Reading a minibinder interface on beta-phosphoglucomutase

Let us begin with an arginine. It sits on a loop of our target, bacterial beta-phosphoglucomutase, offering a positive charge just beside a small patch of proline and alanine. The site also includes a helix bearing several aliphatic side chains and a stretch crowded with charges of both signs. Facing it is a minibinder of 86 residues.

Here is the target: MTSALAPLRAVVFDMDGTLVDNMQFHNEAWVSFAQKLGLPLTANDFQSRFAGRKNEEIIPELLGRPVAPDEVERIAEEKENHYRTLYRPHLKLHRGAEAFIQRLKEAHVPAAIATAAPQGNRELVLDGLGIRPLFASIVGAEQVTRGKPAPDIFLAAAKALGVAPTECLAFEDAVLGIISAREAGMTVVGLTTAAPEADLRKAGAHWVVQDFTQLPPALEQRLFSAQAR

And here is the starting binder: MRRRLPPLPDDADEQWERFLRYLRRFGRGRIREDHDWLYFLVQYLERDYGVADVYFALKDQRFRSLDEFRDAFRDWYRRYLREHRR

All the structures and changes in binding we discuss are predicted, and none is measured. We compare each mutant with the template, meaning the best design up to that point.

1. We start with Asp36Tyr, in the binder's second helix, where the aspartate forms a salt bridge with that loop arginine, target Arg146. The mutation is predicted to be severely damaging. The model can no longer place the binder reliably, so we have no new contacts to read. Presumably a bulky, neutral ring cannot stand in for a small carboxylate paired with a positive charge. We keep the aspartate.

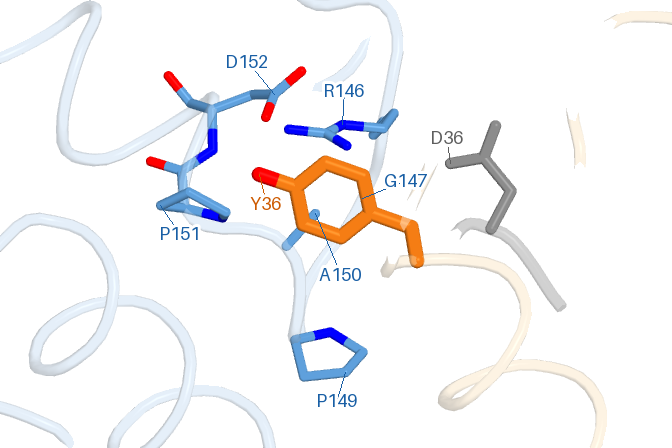
Asp36Tyr, laid onto the template's pose near target Arg146, Pro149 and Asp152, with the old side chain in gray, the new one in orange and target residues in blue. Each close-up shows one of several predicted models, with close polar atoms joined by dashes; the text counts only contacts that most of the models share.

2. Leu5Phe/Gly29Phe changes two binder loop residues, neither in lasting contact with the target. The pair is predicted to be tolerated, with binding about unchanged. Neither phenylalanine finds a steady partner, which may be why the added hydrophobic surface earns nothing. The template stays as it is.

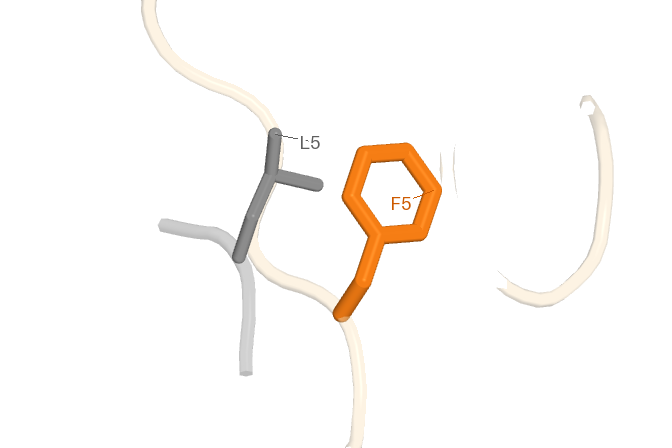
Leu5Phe, with no target residue near enough to be drawn.

3. Leu5Tyr returns to the same loop leucine, which has no regular partner on the target. This mutant is predicted to bind more tightly, and it becomes the template. The tyrosine makes no consistent contact either, so the contacts do not explain the gain.

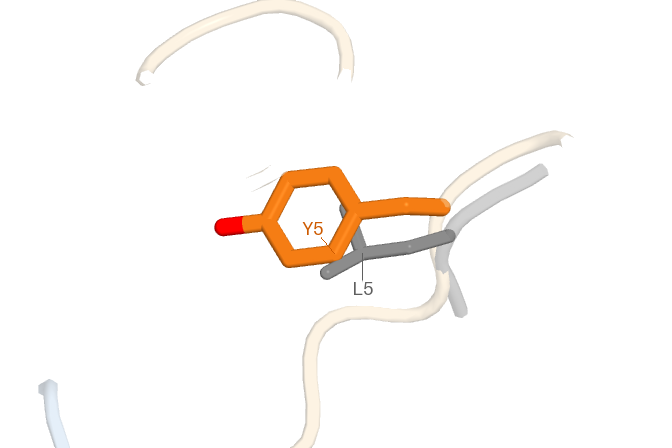
Leu5Tyr, with no target residue within drawing range.

4. Now consider Gln43Trp/Arg47Ser, in the second helix. Binder Gln43 hydrogen-bonds to the backbone of target Lys148 and rests against Pro149, while binder Arg47 pairs with target Glu57 and lies near the like charge of Lys54. The change is expected to reduce affinity greatly, and we set it aside. The tryptophan leans on target Lys54 and Leu176, the serine only grazes Arg53 and Leu176, and binder Phe56 loses target Ile179. The new packing probably cannot repay the lost polar contacts, though we cannot divide the blame.

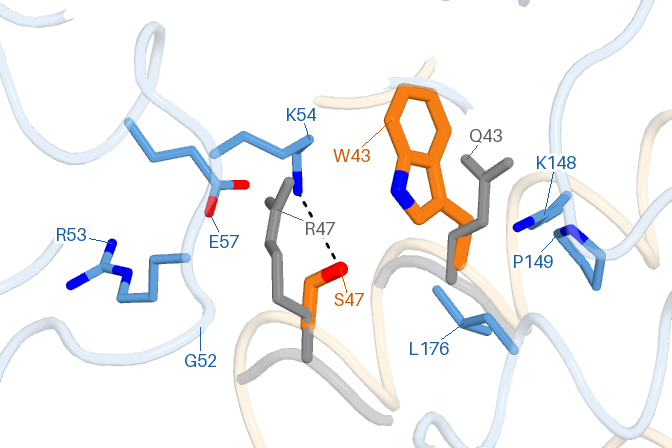
Gln43Trp/Arg47Ser among target Arg53, Lys54, Glu57, Lys148, Pro149 and Leu176.

5. Tyr22Arg/Arg47Asp replaces a first-helix tyrosine that just brushes target Lys54, together with the arginine paired with target Glu57. By the model, this mutant is far less likely to bind, so the template stands. The new Arg22 takes up the bridge to Glu57 but sits near target Arg53, and Asp47 hardly reaches target Ala51 and Gly52. The binder shifts, gaining contacts through its Val42 and Tyr44 while its Asp36 parts from target Arg146 and its Glu46 from Val175. Rearranging these charges may pull the binder away from more useful contacts.

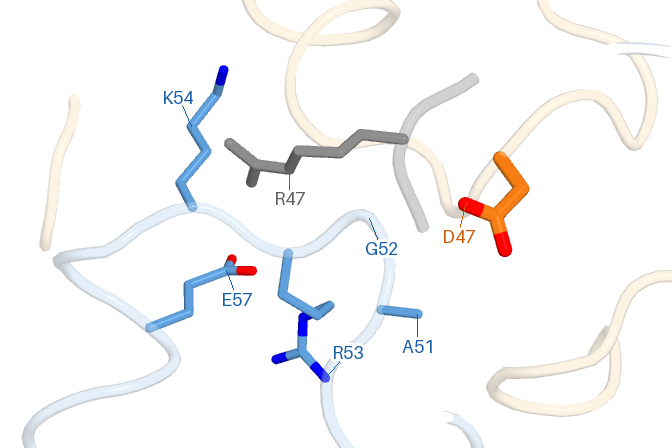
Arg47Asp beside target Ala51, Gly52, Arg53, Lys54 and Glu57.

6. In Tyr22Phe/Gln61Arg, the tyrosine brushing target Lys54 loses its hydroxyl, and a loop glutamine with no stable contact becomes charged. Predicted binding stays about level, and neither mutation is carried forward. Neither new residue holds on to the target, and binder Glu46 loses its contact with target Val175. The hydroxyl seems to contribute little.

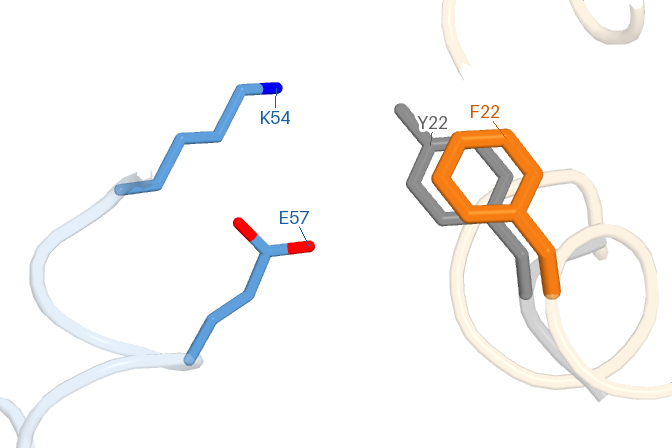
Tyr22Phe with target Lys54 and Glu57.

7. Tyr39Met/Tyr55Phe alters two tyrosines that both hydrogen-bond to target Glu183. Tyr39, in the second helix, also lies across target Arg146 and Pro149 through Pro151, while Tyr55, in the third, presses against target Ile179 and Glu183. Together the mutations are predicted to weaken binding sharply, and both tyrosines stay. The methionine reaches only Pro149 and Ala150, and the phenylalanine keeps its packing, but both hydrogen bonds vanish. The pose moves too, separating binder Arg3 from target Ala51 and binder Phe56 from Ile179. The lost hydroxyls and the reduced cover over the loop are both plausible causes.

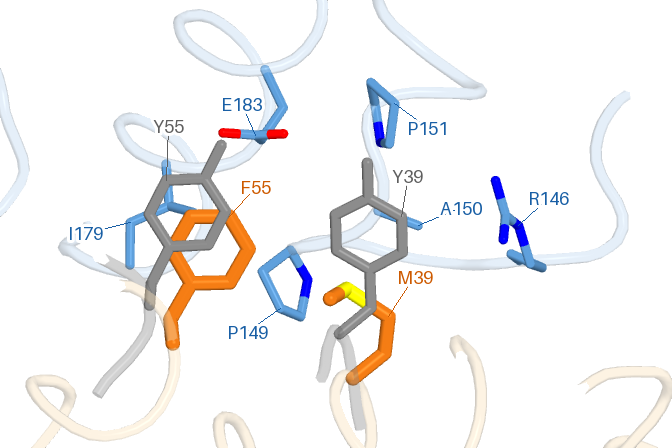
Tyr39Met/Tyr55Phe with target Arg146, Pro149, Ala150, Pro151, Ile179 and Glu183.

8. Phe26Tyr adds a hydroxyl to a first-helix ring that lies against target Lys54, Glu56 and Glu57. The mutant is predicted to bind more weakly, so we retain phenylalanine. The tyrosine manages only a glancing contact with Glu57. Charged side chains have hydrocarbon stems, and a plain ring probably settles on these in a way the hydroxyl disturbs.

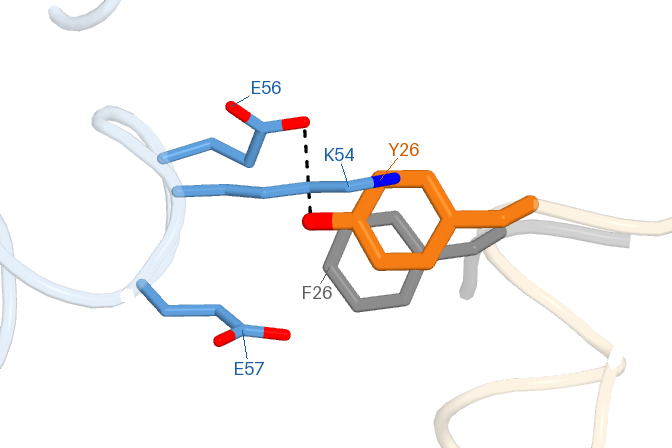
Phe26Tyr next to target Lys54, Glu56 and Glu57.

9. His35Arg/Asp48Arg brings us back to the second helix. The histidine has no steady partner, while the aspartate bridges to target Arg53 but sits near the negative Glu57. This combination is predicted to be advantageous, and both arginines enter the template. Arg35 forms a salt bridge with target Glu183, and Arg48 forms one with Glu57 while lying against Arg53 despite their shared charge. Binder Arg47 gains target Leu176, and binder Phe56 loses Ile179. The new charge pairs are a likely reason, but neither mutation is tested alone.

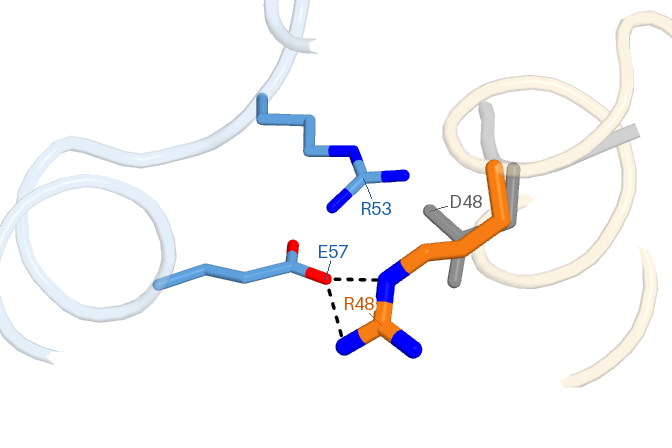
Asp48Arg with target Arg53 and Glu57.

10. Take Asp36Arg/Arg47Tyr. The aspartate pairs with target Arg146, and the arginine now rests against target Gly52, Lys54 and Leu176. A large loss of affinity is expected, and we keep neither mutation. No trustworthy pose emerges. Repulsion from Arg146 would fit what we saw when tyrosine replaced this aspartate, although the change at position 47 may also cost something.

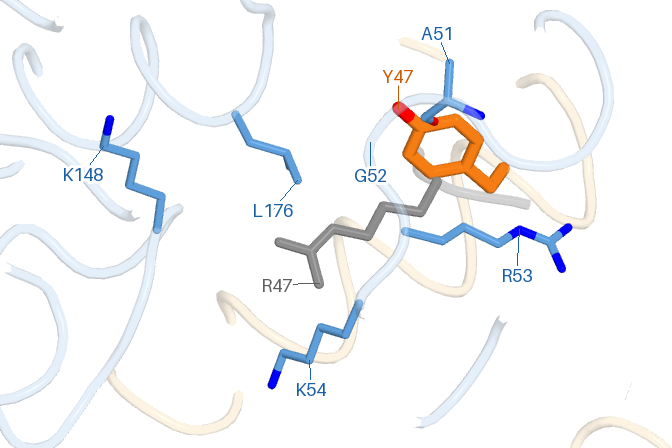
Arg47Tyr, overlaid on the template's pose, near target Gly52, Arg53, Lys54, Lys148 and Leu176.

11. Arg25Glu/Asp36Ala reverses the charge of a first-helix arginine that hydrogen-bonds to the backbone of target Glu56, and trims the aspartate paired with Arg146. The model makes this mutant much less likely to bind, leaving the template unchanged. Again the binder's position is uncertain. Alanine is small, which suggests that the missing carboxylate matters even without added bulk, but putting a glutamate near target Glu56 and Glu57 could hurt as well.

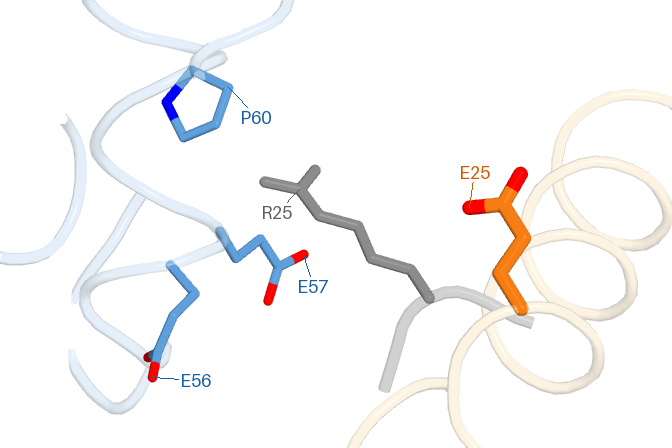
Arg25Glu, overlaid on the template's pose, with target Glu56, Glu57 and Pro60.

12. Arg2Tyr/Arg4Ala lies in the binder's N-terminal loop, where Arg2 has no settled contact and Arg4 touches target Ser48. These mutations are predicted to strengthen binding, and we carry both forward. The tyrosine hydrogen-bonds to the backbone of target Thr192 and lies along Ala194, Ala195 and Pro196, while the alanine just skims Gln47. An aromatic ring suits such a small nonpolar patch and may tether the tail, though removing Arg4 could contribute too.

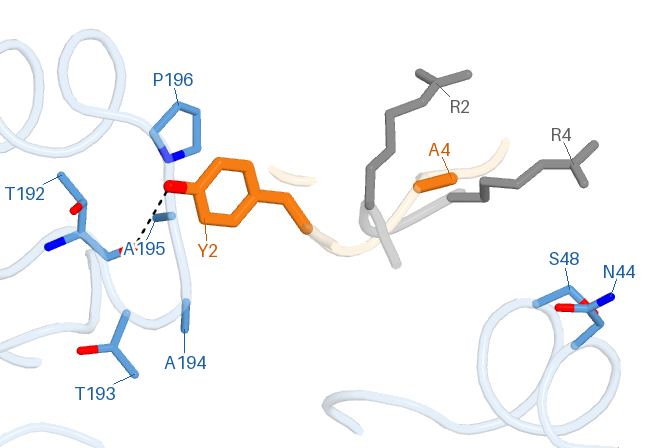
Arg2Tyr/Arg4Ala with target Ser48 and the stretch from Thr192 to Pro196.

13. Tyr55Asn/Phe56Leu replaces neighbouring rings in the third helix. The tyrosine contacts target Ile179 and hydrogen-bonds to Glu183, and the phenylalanine sits against target Lys202 and Ala203. The mutant is predicted to bind far more weakly and is dropped. The model finds no convincing placement for it. Perhaps the smaller side chains cannot fill the space between this helix and the target.

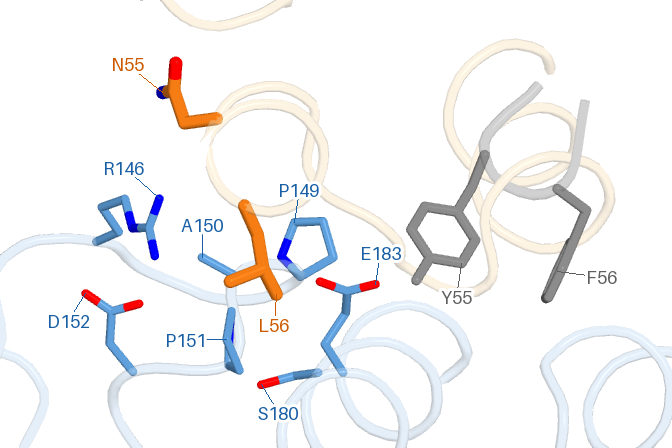
Tyr55Asn/Phe56Leu, laid onto the template's pose, with target Arg146, Pro149 through Asp152, Ser180 and Glu183.

14. Arg35Glu reverses the charge of the second-helix residue bridging to target Glu183. The reversal is predicted to be tolerated, with no clear change, so arginine remains in the template. The glutamate pairs with target Arg146 instead, while binder Glu33 loses its own bridge to that residue and binder Arg47 stops packing against Lys54. With a partner of either sign in reach, this position can apparently trade one salt bridge for another.

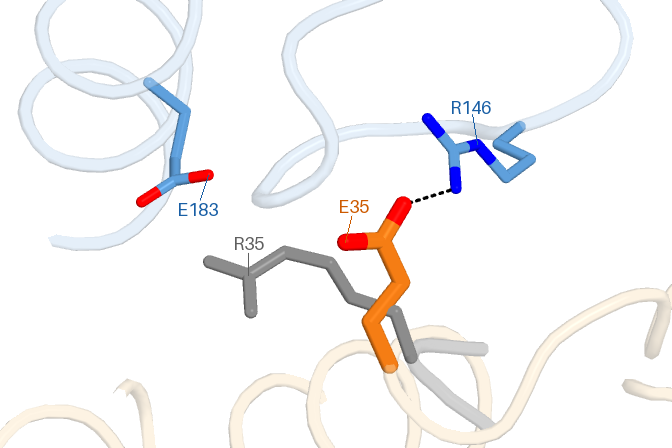
Arg35Glu with target Arg146 and Glu183.

15. Tyr55Ala removes the third-helix ring that lies against target Ile179 and hydrogen-bonds to Glu183. This is expected to reduce affinity, and we keep the tyrosine. Alanine still touches Ile179 but no longer reaches Glu183. Binder Gln43 also loses a hydrogen bond to target Lys54, and binder Phe56 loses Lys202, while binder Ala4 picks up Ser48. So the tyrosine matters in itself, probably through Glu183. The penalty is milder than for either double mutant involving this position, hinting that Tyr39 and Phe56 matter too.

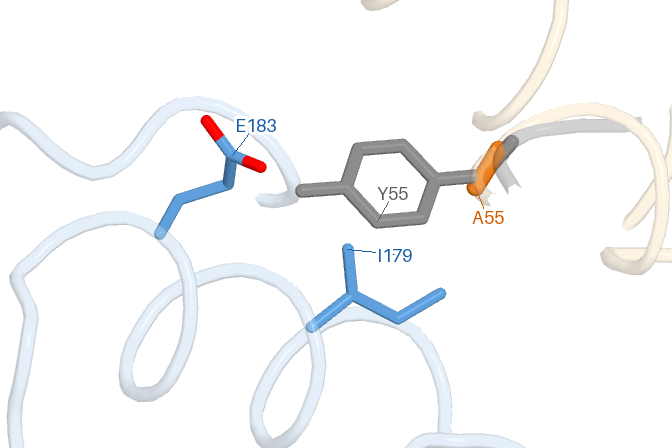
Tyr55Ala beside target Ile179 and Glu183.

The best design of the series carries Arg2Tyr/Arg4Ala/Leu5Tyr/His35Arg/Asp48Arg. Its interface is modelled with confidence, and it is predicted to bind far more tightly than the starting binder.

Here is its sequence: MYRAYPPLPDDADEQWERFLRYLRRFGRGRIREDRDWLYFLVQYLERRYGVADVYFALKDQRFRSLDEFRDAFRDWYRRYLREHRR

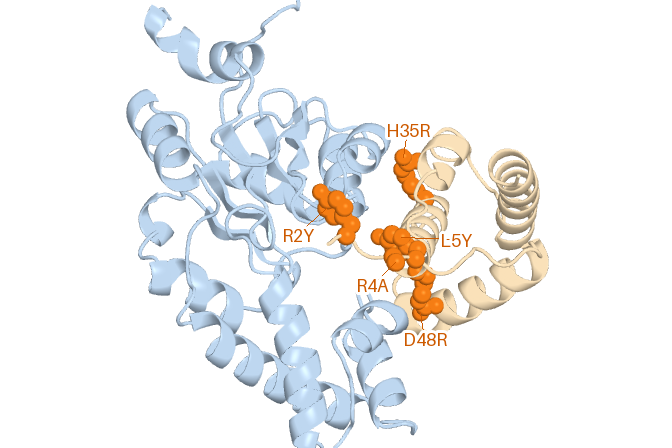
The whole final complex, with the target in pale blue, the binder in pale orange and the side chains that differ from the start as orange spheres.

What, then, does this target want? The predictions most clearly favor an aspartate at binder position 36 facing target Arg146, a phenylalanine at 26 against Lys54, Glu56 and Glu57, and a tyrosine at 55 reaching Ile179 and Glu183. With less certainty, because the mutations come in pairs, they favor tyrosine at 39 over the proline-containing loop, phenylalanine at 56, glutamine at 43 and arginine at 25 for hydrogen bonds to the target backbone, and arginine at 47.

Around that core, they favor tyrosine at binder position 2 together with alanine at 4, arginines at 35 and 48, and, for unexplained reasons, tyrosine at 5. Position 35 accepts glutamate about as well as arginine. The predictions argue against removing the negative charge at 36, adding a hydroxyl at 26, shrinking the rings of the third helix, and giving up the tyrosine hydrogen bonds to target Glu183.